Engineer: What is the target, and where does the antibody sit on it?

Analyst: It is an HTH merR-type domain-containing protein from the Patescibacteria group. The site is mostly helical, with one stretch near each end of the chain. All structures and binding effects here come from prediction, not laboratory measurement.

Engineer: The target sequence is: MTTQQEQEQYLRRGRLLNQLERGNSISETDSAWFLGINTKTLNSWFHSGLLSPGRVVTSGGRGLGLINYNAEQLARAAVIQGLKRTPRYTGDDIRAALREPGYLSHYRDLIPAELHQMLGLTDKIS

The starting Fv, numbered sequentially along each chain, is: VH: QVQLLQSGAELVRPGSSVKISCKASGYTFTSYRMHWVKQRPGQGLEWIGQISLKWLSTHYNGNFRDKATLTADKSSSTAYMHLSSLTSEDSAVYFCARLINPPPELSYWGQGTLVTVSA VL: DIQMTQSPASLSVSVGETVTITCRASENIGAKLIWYQQKQGKSPQLLVYATSYLADGVPSRFSGSGSGTQYSLKINSLQSEDFGSYYCQHDRLFSYTFGAGTKLEIK

Structure prediction before any mutation:
Amino acid sequence: MTTQQEQEQYLRRGRLLNQLERGNSISETDSAWFLGINTKTLNSWFHSGLLSPGRVVTSGGRGLGLINYNAEQLARAAVIQGLKRTPRYTGDDIRAALREPGYLSHYRDLIPAELHQMLGLTDKIS
Amino acid sequence: QVQLLQSGAELVRPGSSVKISCKASGYTFTSYRMHWVKQRPGQGLEWIGQISLKWLSTHYNGNFRDKATLTADKSSSTAYMHLSSLTSEDSAVYFCARLINPPPELSYWGQGTLVTVSA
Amino acid sequence: DIQMTQSPASLSVSVGETVTITCRASENIGAKLIWYQQKQGKSPQLLVYATSYLADGVPSRFSGSGSGTQYSLKINSLQSEDFGSYYCQHDRLFSYTFGAGTKLEIK
């Protein structure tokens, strides 16, 4: 990967992280890119109910079916991806894991570190 | 017109504590993280930690985990750093700074707060 | 944590000279390198981000470069207002380690 490509990825990632920090959702295409997950795979998880659906928002005023994901949903997708790489996990095992309260904390090592602070998975001060 | 205005200089005794404030204006406080940086006289910059102002979660440099506590008050747009169990090694200028992900055209620093720990 | 090794610690140079400051990361930081300038008694100011992008208002005599673990800041035709301290910083993860700094002094 060239230096210019690394810079472009860094700047794009930064802009997406800024949106997520503000509480905004990002597009399915940007979500797939951010996570390093195939867009069709992410879409499949949305339609199968594995992901909580993002709110569809279009500027054109038509319901075009565009899918957006917030920081929590991105973290959920990262956990799904990590669990699917685990040889013992079936689809039912993954669904069971995702129903556990606090699963994001339990699987924090599967979630991109940049999202940890946004999700309360880092140090807290009472 | 972004401003980060820090509280004034502190002269304190060893073993005591101090709380430094950083009041933000000119932007939406909760849209950005706040960072804290230490600089001893004639020395370099040392990152202390950061706080997410939307989520109030924190991350610290390990050297400061038992020294610094970062908090914020959203209603007054003010971030705070509490330094405990002060020693002469804590005598420094402390900066708050709005440092975020690229592009960093939004990088702003407070004027610094001098803390002097003297017997 | 990623360690940043900055060199030299100080330089004595004359106006008009070309200066190069280097920064080495303990691991690949993927071009996530930032340079700050700090004049005596002032807060640091952003100079360069993402290795080679100049912050608004920074003169073109400043240039950043590098990749992987090795990064440099170059100042062509040094001006009197360029004297002060320079710090590198990485922006990888939410750990923001600074280099030890380079003090640039008039010879």

That is our first template. Heavy-chain P103 in CDR-H3 grazes target R15. Does P103V make a better binder?

Analyst: No, it is predicted to be worse. The mutant has no reliable pose, so contacts cannot explain why. Proline's rigidity may help shape this loop.

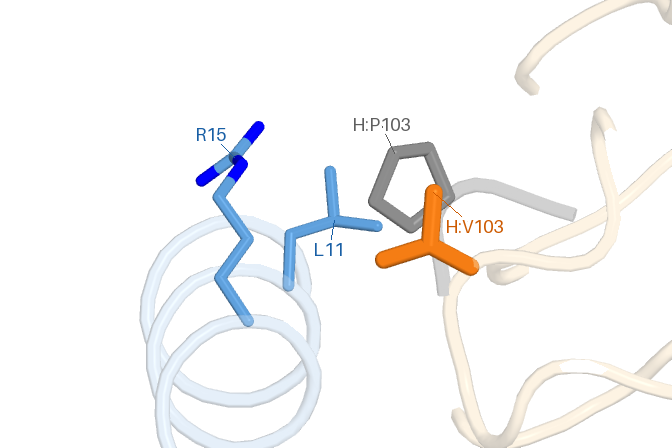
Heavy-chain P103V near target L11 and R15, with the old side chain gray, the new one orange and target residues blue. Throughout, dashed lines are the polar contacts of just the one model drawn; the discussion ignores those that don't recur across predictions.

Engineer: Light-chain D91 in CDR-L3 hydrogen-bonds to and packs against target Y10. What is the expected effect of D91Y?

Analyst: It is expected to diminish binding greatly, and its pose is uncertain. A bulky ring probably cannot replace the small carboxylate as Y10's partner.

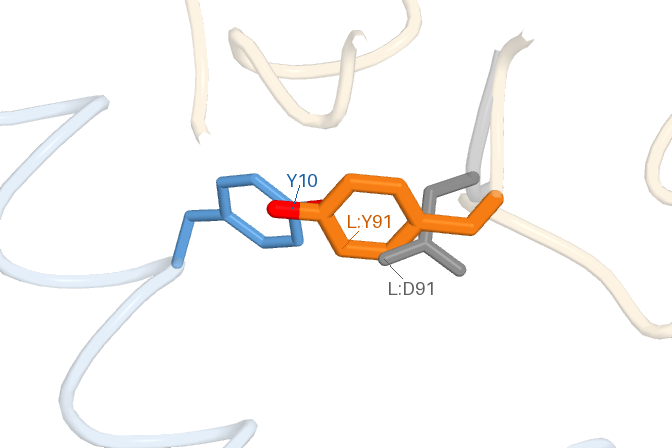
Light-chain D91Y beside target Y10, overlaid on the template's pose.

Engineer: Light-chain A31 in CDR-L1 just reaches target E6, Q7 and Y10. Would A31N compromise the hold?

Analyst: Yes, severely, in the prediction. No dependable pose emerges, though the polar amide may lack suitable partners here.

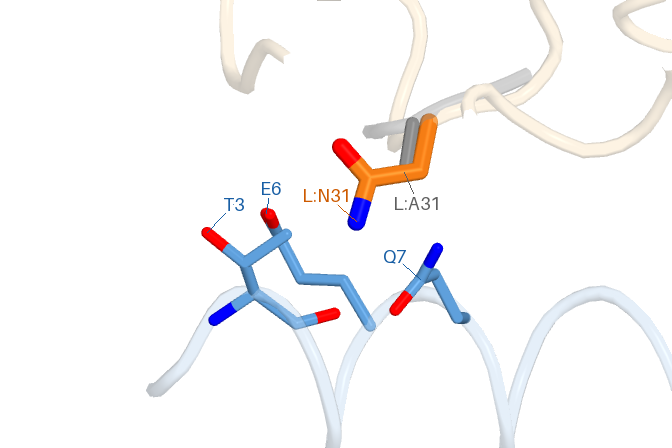
Light-chain A31N near target T3, E6 and Q7, overlaid on the template's pose.

Engineer: At that same lightly touching alanine, does light-chain A31V improve affinity?

Analyst: Yes, predicted affinity improves. Valine packs against target E6, Q7 and Y10, although light-chain A50 loses target L11. A compact nonpolar group seems to fill space that alanine leaves open and asparagine suits poorly. This becomes the template.

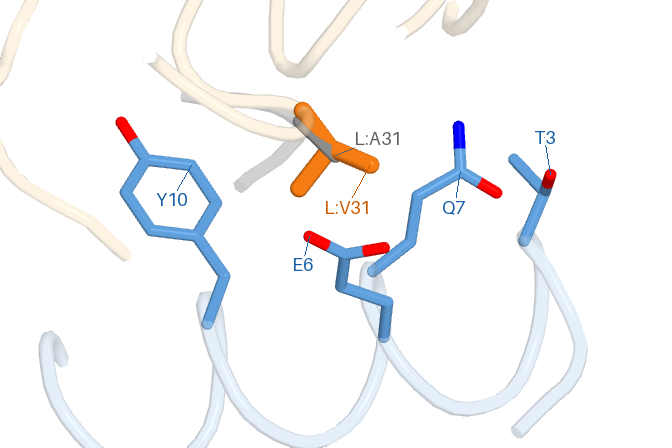
Light-chain A31V with target T3, E6, Q7 and Y10.

Engineer: Heavy-chain P103 now rests against target G14 and R15. Where does P103K stand relative to the template?

Analyst: Behind it in predicted binding. Lysine packs on target N18 instead. Despite packing gains elsewhere, heavy-chain P102 loses its backbone hydrogen bond to target R15, and heavy-chain S57 loses its bonds to target Q117. As with valine, removing proline may unsettle the loop.

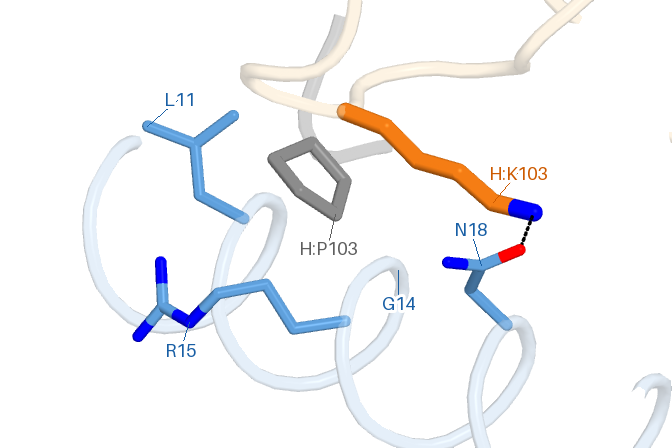
Heavy-chain P103K with target L11, G14, R15 and N18.

Engineer: Light-chain F94 in CDR-L3 lies against target A113 and E114. Would F94Y help or hurt?

Analyst: It is predicted to help, and joins the template. Tyrosine touches the same residues, so the contacts leave the gain unexplained.

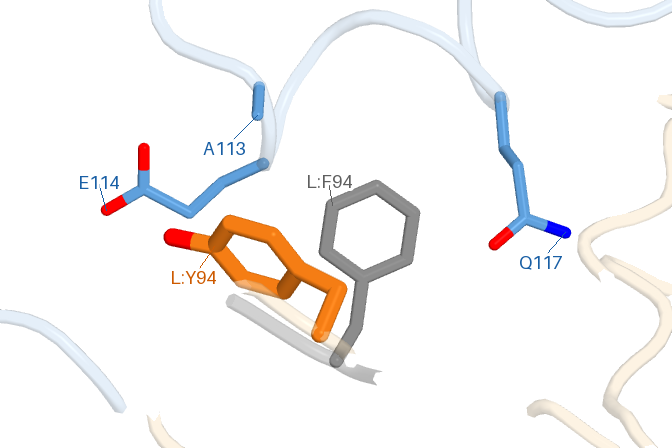
Light-chain F94Y with target A113, E114 and Q117.

Engineer: Heavy-chain L53 in CDR-H2 brushes target E21. Does L53S make a better binder?

Analyst: No, it is about the same in the model. Serine makes no lasting target contact, and leucine probably contributes little. The template keeps leucine.

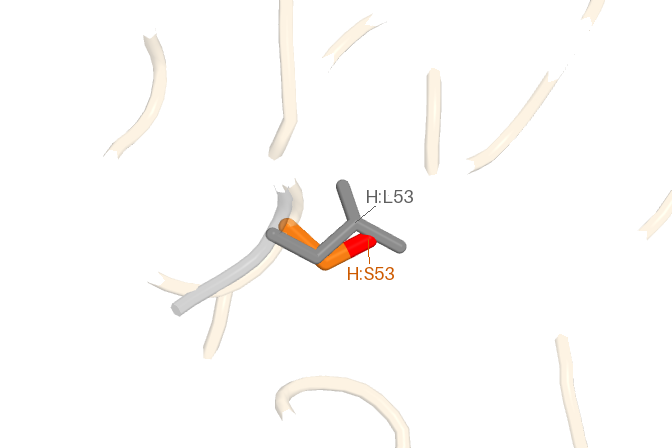
Heavy-chain L53S, with no target residue close enough to draw.

Engineer: Heavy-chain N101 in CDR-H3 hydrogen-bonds to target N18. What should I expect from N101S?

Analyst: Essentially no effect on predicted binding. The bond disappears, while heavy-chain P102 gains packing on target G14. Either that compensates or the bond is worth little. Asparagine stays.

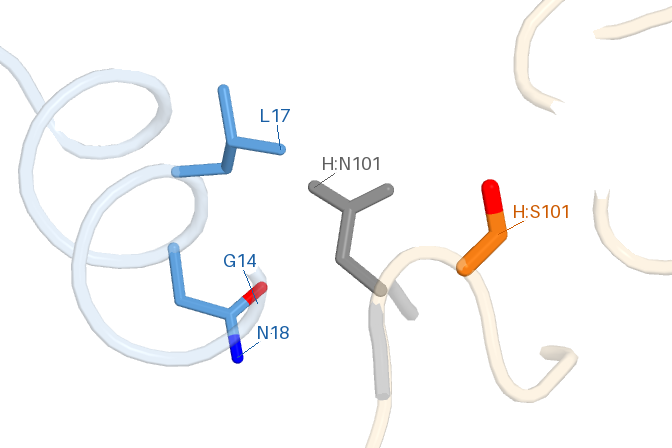
Heavy-chain N101S near target G14, L17 and N18.

Engineer: In CDR-H2, heavy-chain S52 hydrogen-bonds to target E21 and K54 leans on target R22. Light-chain framework Y49 packs against target L11. Would heavy-chain S52K + K54Y with light-chain Y49F compromise the hold?

Analyst: Yes, the modelled hold weakens. K52 forms a salt bridge with E21 and a hydrogen bond to target Q117, Y54 covers target R22 and G23, and F49 retains L11. However, heavy-chain R33 loses Q117, and heavy-chain S57's backbone bond to it goes too. The new lysine may displace established partners, but no substitution is isolated.

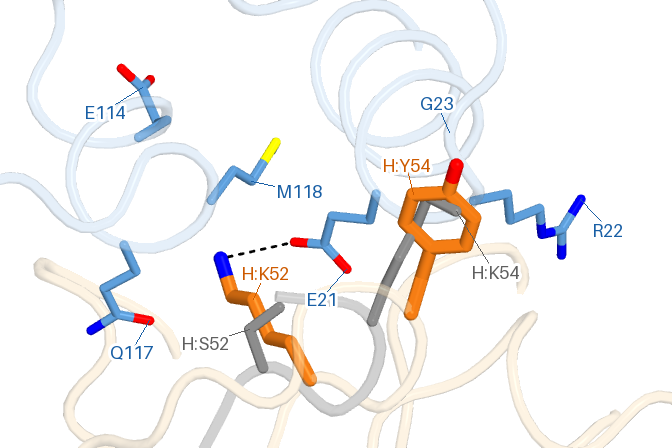
Heavy-chain S52K + K54Y with target E21, R22, G23, E114, Q117 and M118.

Engineer: Heavy-chain R33 in CDR-H1 forms a salt bridge with target E21 and a hydrogen bond to target Q117, packing against both. Does R33N improve affinity?

Analyst: No, predicted affinity drops. Asparagine keeps only the Q117 bond, and new contacts elsewhere do not compensate. Arginine's charge and reach probably let it serve both stretches of the site.

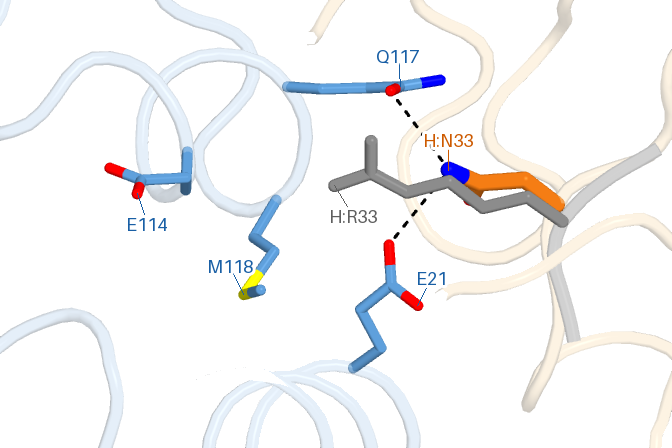
Heavy-chain R33N with target E21, E114, Q117 and M118.

Engineer: Heavy-chain S31 in CDR-H1 packs against target R22. Where does S31D stand?

Analyst: About level with the template in predicted binding. Aspartate packs there too, but forms no salt bridge despite the opposite charges. Serine stays.

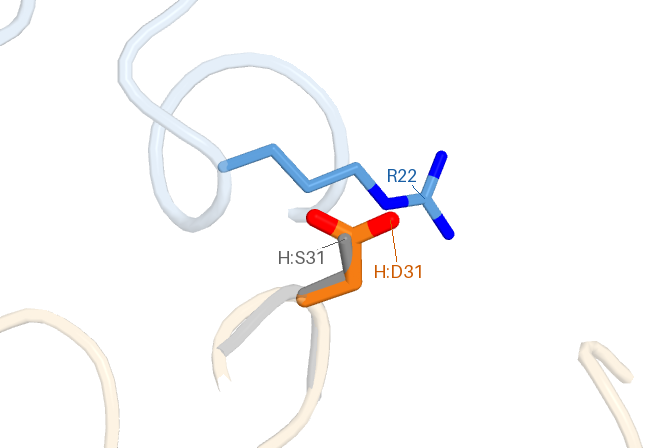
Heavy-chain S31D beside target R22.

Engineer: Heavy-chain R33 links target E21 and Q117. In CDR-H2, I51 skims Q117, while S57 packs and hydrogen-bonds there. Would heavy-chain R33Y + I51Y + S57Q help or hurt?

Analyst: They are predicted to hurt. Y33 still bonds to Q117, Y51 has no stable target contact, and Q57 only packs. E21 loses both its salt bridge and its bond from heavy-chain S52. That thinner polar network is a plausible cause, consistent with R33N, though the blame cannot be divided.

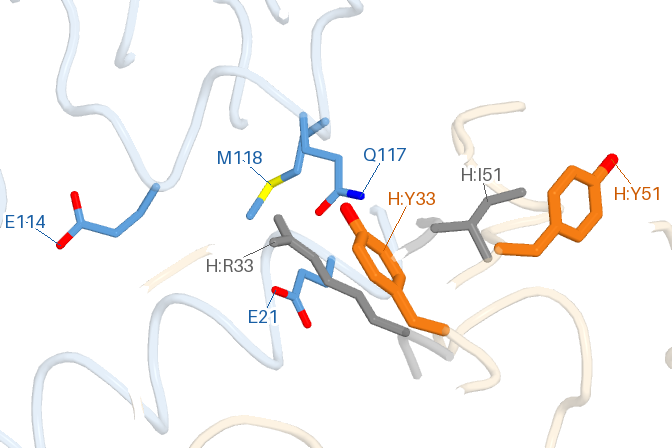
Heavy-chain R33Y + I51Y with target E21, E114, Q117 and M118.

Engineer: In this template, heavy-chain P102 touches target Y10 and L11 and shares a backbone hydrogen bond with R15. Heavy-chain P103 touches L11 and R15, and light-chain Y94 touches target A113 and E114. Do heavy-chain P102F + P103V with light-chain Y94L make a better binder?

Analyst: Yes, the prediction is better, and all three enter the template. F102 spans target G14, L17, N18, E114 and M118. V103 packs on L11 and G14, and L94 retains A113 and E114. The ring plausibly fills a largely nonpolar patch between the helices, but its share is not isolated. P103V alone fares worse in the starting design, so context appears to matter.

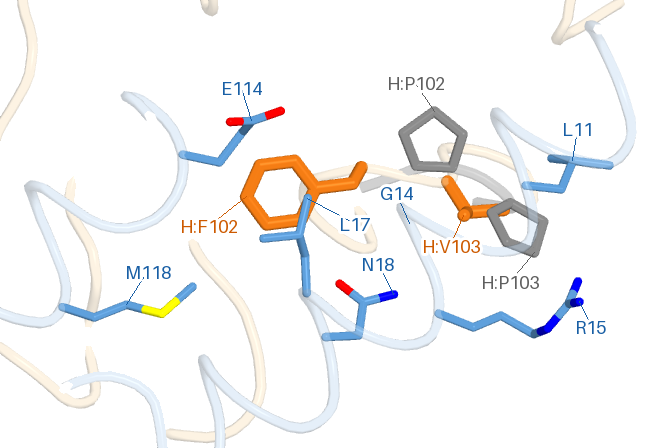
Heavy-chain P102F + P103V with target L11, G14, R15, L17, N18, E114 and M118.

Engineer: Heavy-chain W55 in CDR-H2 covers target E21, G23, Q117 and M118 and hydrogen-bonds to E21's backbone. Heavy-chain N101 grazes target N18 and E21, and light-chain L94 rests on target A113 and E114. What is expected of heavy-chain W55I + N101S with light-chain L94Y?

Analyst: A large loss of predicted binding. The pose shifts, I55 hardly reaches Q117, and S101 has no persistent contact. Y94 bonds to E21 and E114's backbone, but heavy-chain S52 and S57 lose hydrogen bonds. Losing the broad indole is the likeliest cause, since S101 and Y94 are tolerated earlier, albeit in other backgrounds.

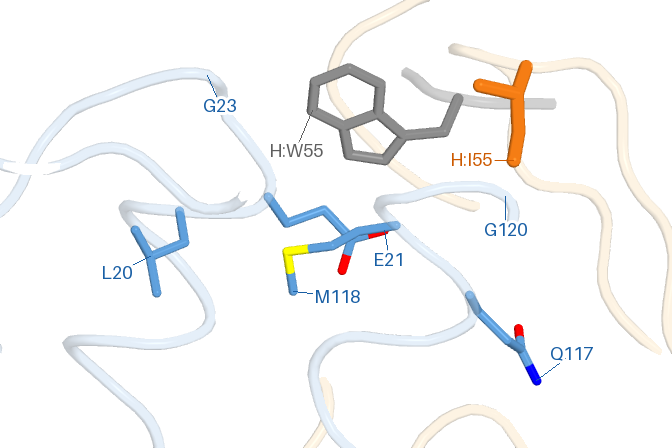
Heavy-chain W55I with target L20, E21, G23, Q117, M118 and G120.

Engineer: Heavy-chain S31 now has a backbone hydrogen bond to target R22 as well as packing. Would S31D compromise the hold here?

Analyst: Unlikely; the predicted hold stays about the same. Aspartate gains a salt bridge with R22, but the backbone bond goes, perhaps an even trade. Serine remains.

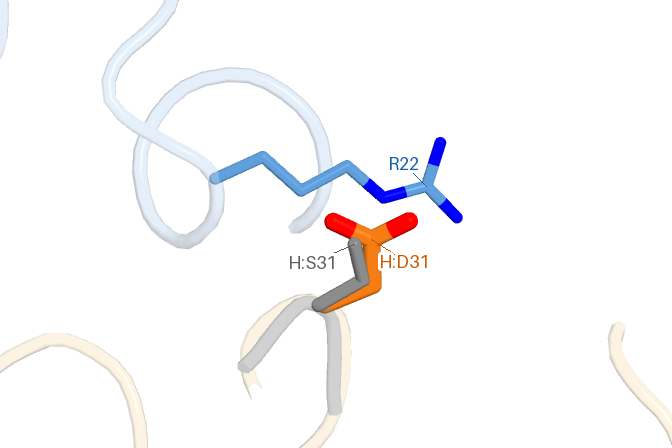
Heavy-chain S31D next to target R22.

Engineer: Which design is best overall?

Analyst: The one carrying heavy-chain P102F + P103V and light-chain A31V + F94L. It is predicted to bind far better than the start, with a confidently modelled interface.

Its sequence is: VH: QVQLLQSGAELVRPGSSVKISCKASGYTFTSYRMHWVKQRPGQGLEWIGQISLKWLSTHYNGNFRDKATLTADKSSSTAYMHLSSLTSEDSAVYFCARLINFVPELSYWGQGTLVTVSA VL: DIQMTQSPASLSVSVGETVTITCRASENIGVKLIWYQQKQGKSPQLLVYATSYLADGVPSRFSGSGSGTQYSLKINSLQSEDFGSYYCQHDRLLSYTFGAGTKLEIK

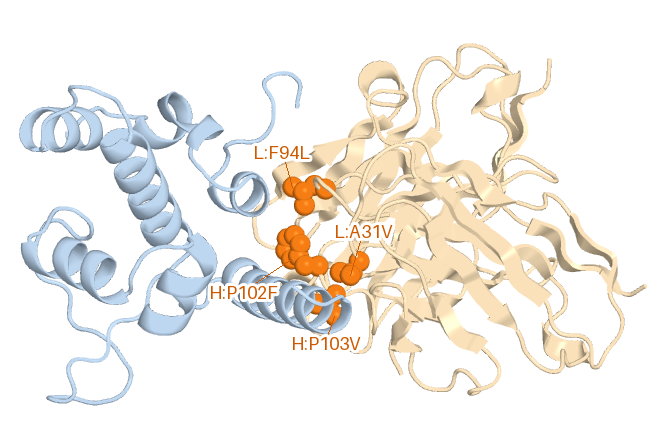
The final complex, target pale blue and binder pale orange, with side chains that differ from the start as orange spheres.

Engineer: What does this target want from a binder?

Analyst: Around target Y10, the predictions favor a compact nonpolar side chain at light-chain 31 and a small hydrogen-bond acceptor, aspartate, at light-chain 91. Between the helices, they favor aromatic heavy-chain F102 beside V103, as a package with light-chain L94 against target A113 and E114.

At target E21 and Q117, they favor a long, positive heavy-chain R33, small hydrogen-bonding serines at heavy-chain 52 and 57, and the broad ring of heavy-chain W55, though support for the last three comes from combined substitutions. Heavy-chain 31, 53 and 101 tolerate the replacements tried.

They argue against asparagine at light-chain 31, tyrosine at light-chain 91, replacing heavy-chain P103 alone with valine or lysine, and trading away the E21 and Q117 network. An added salt bridge does not guarantee better predicted binding.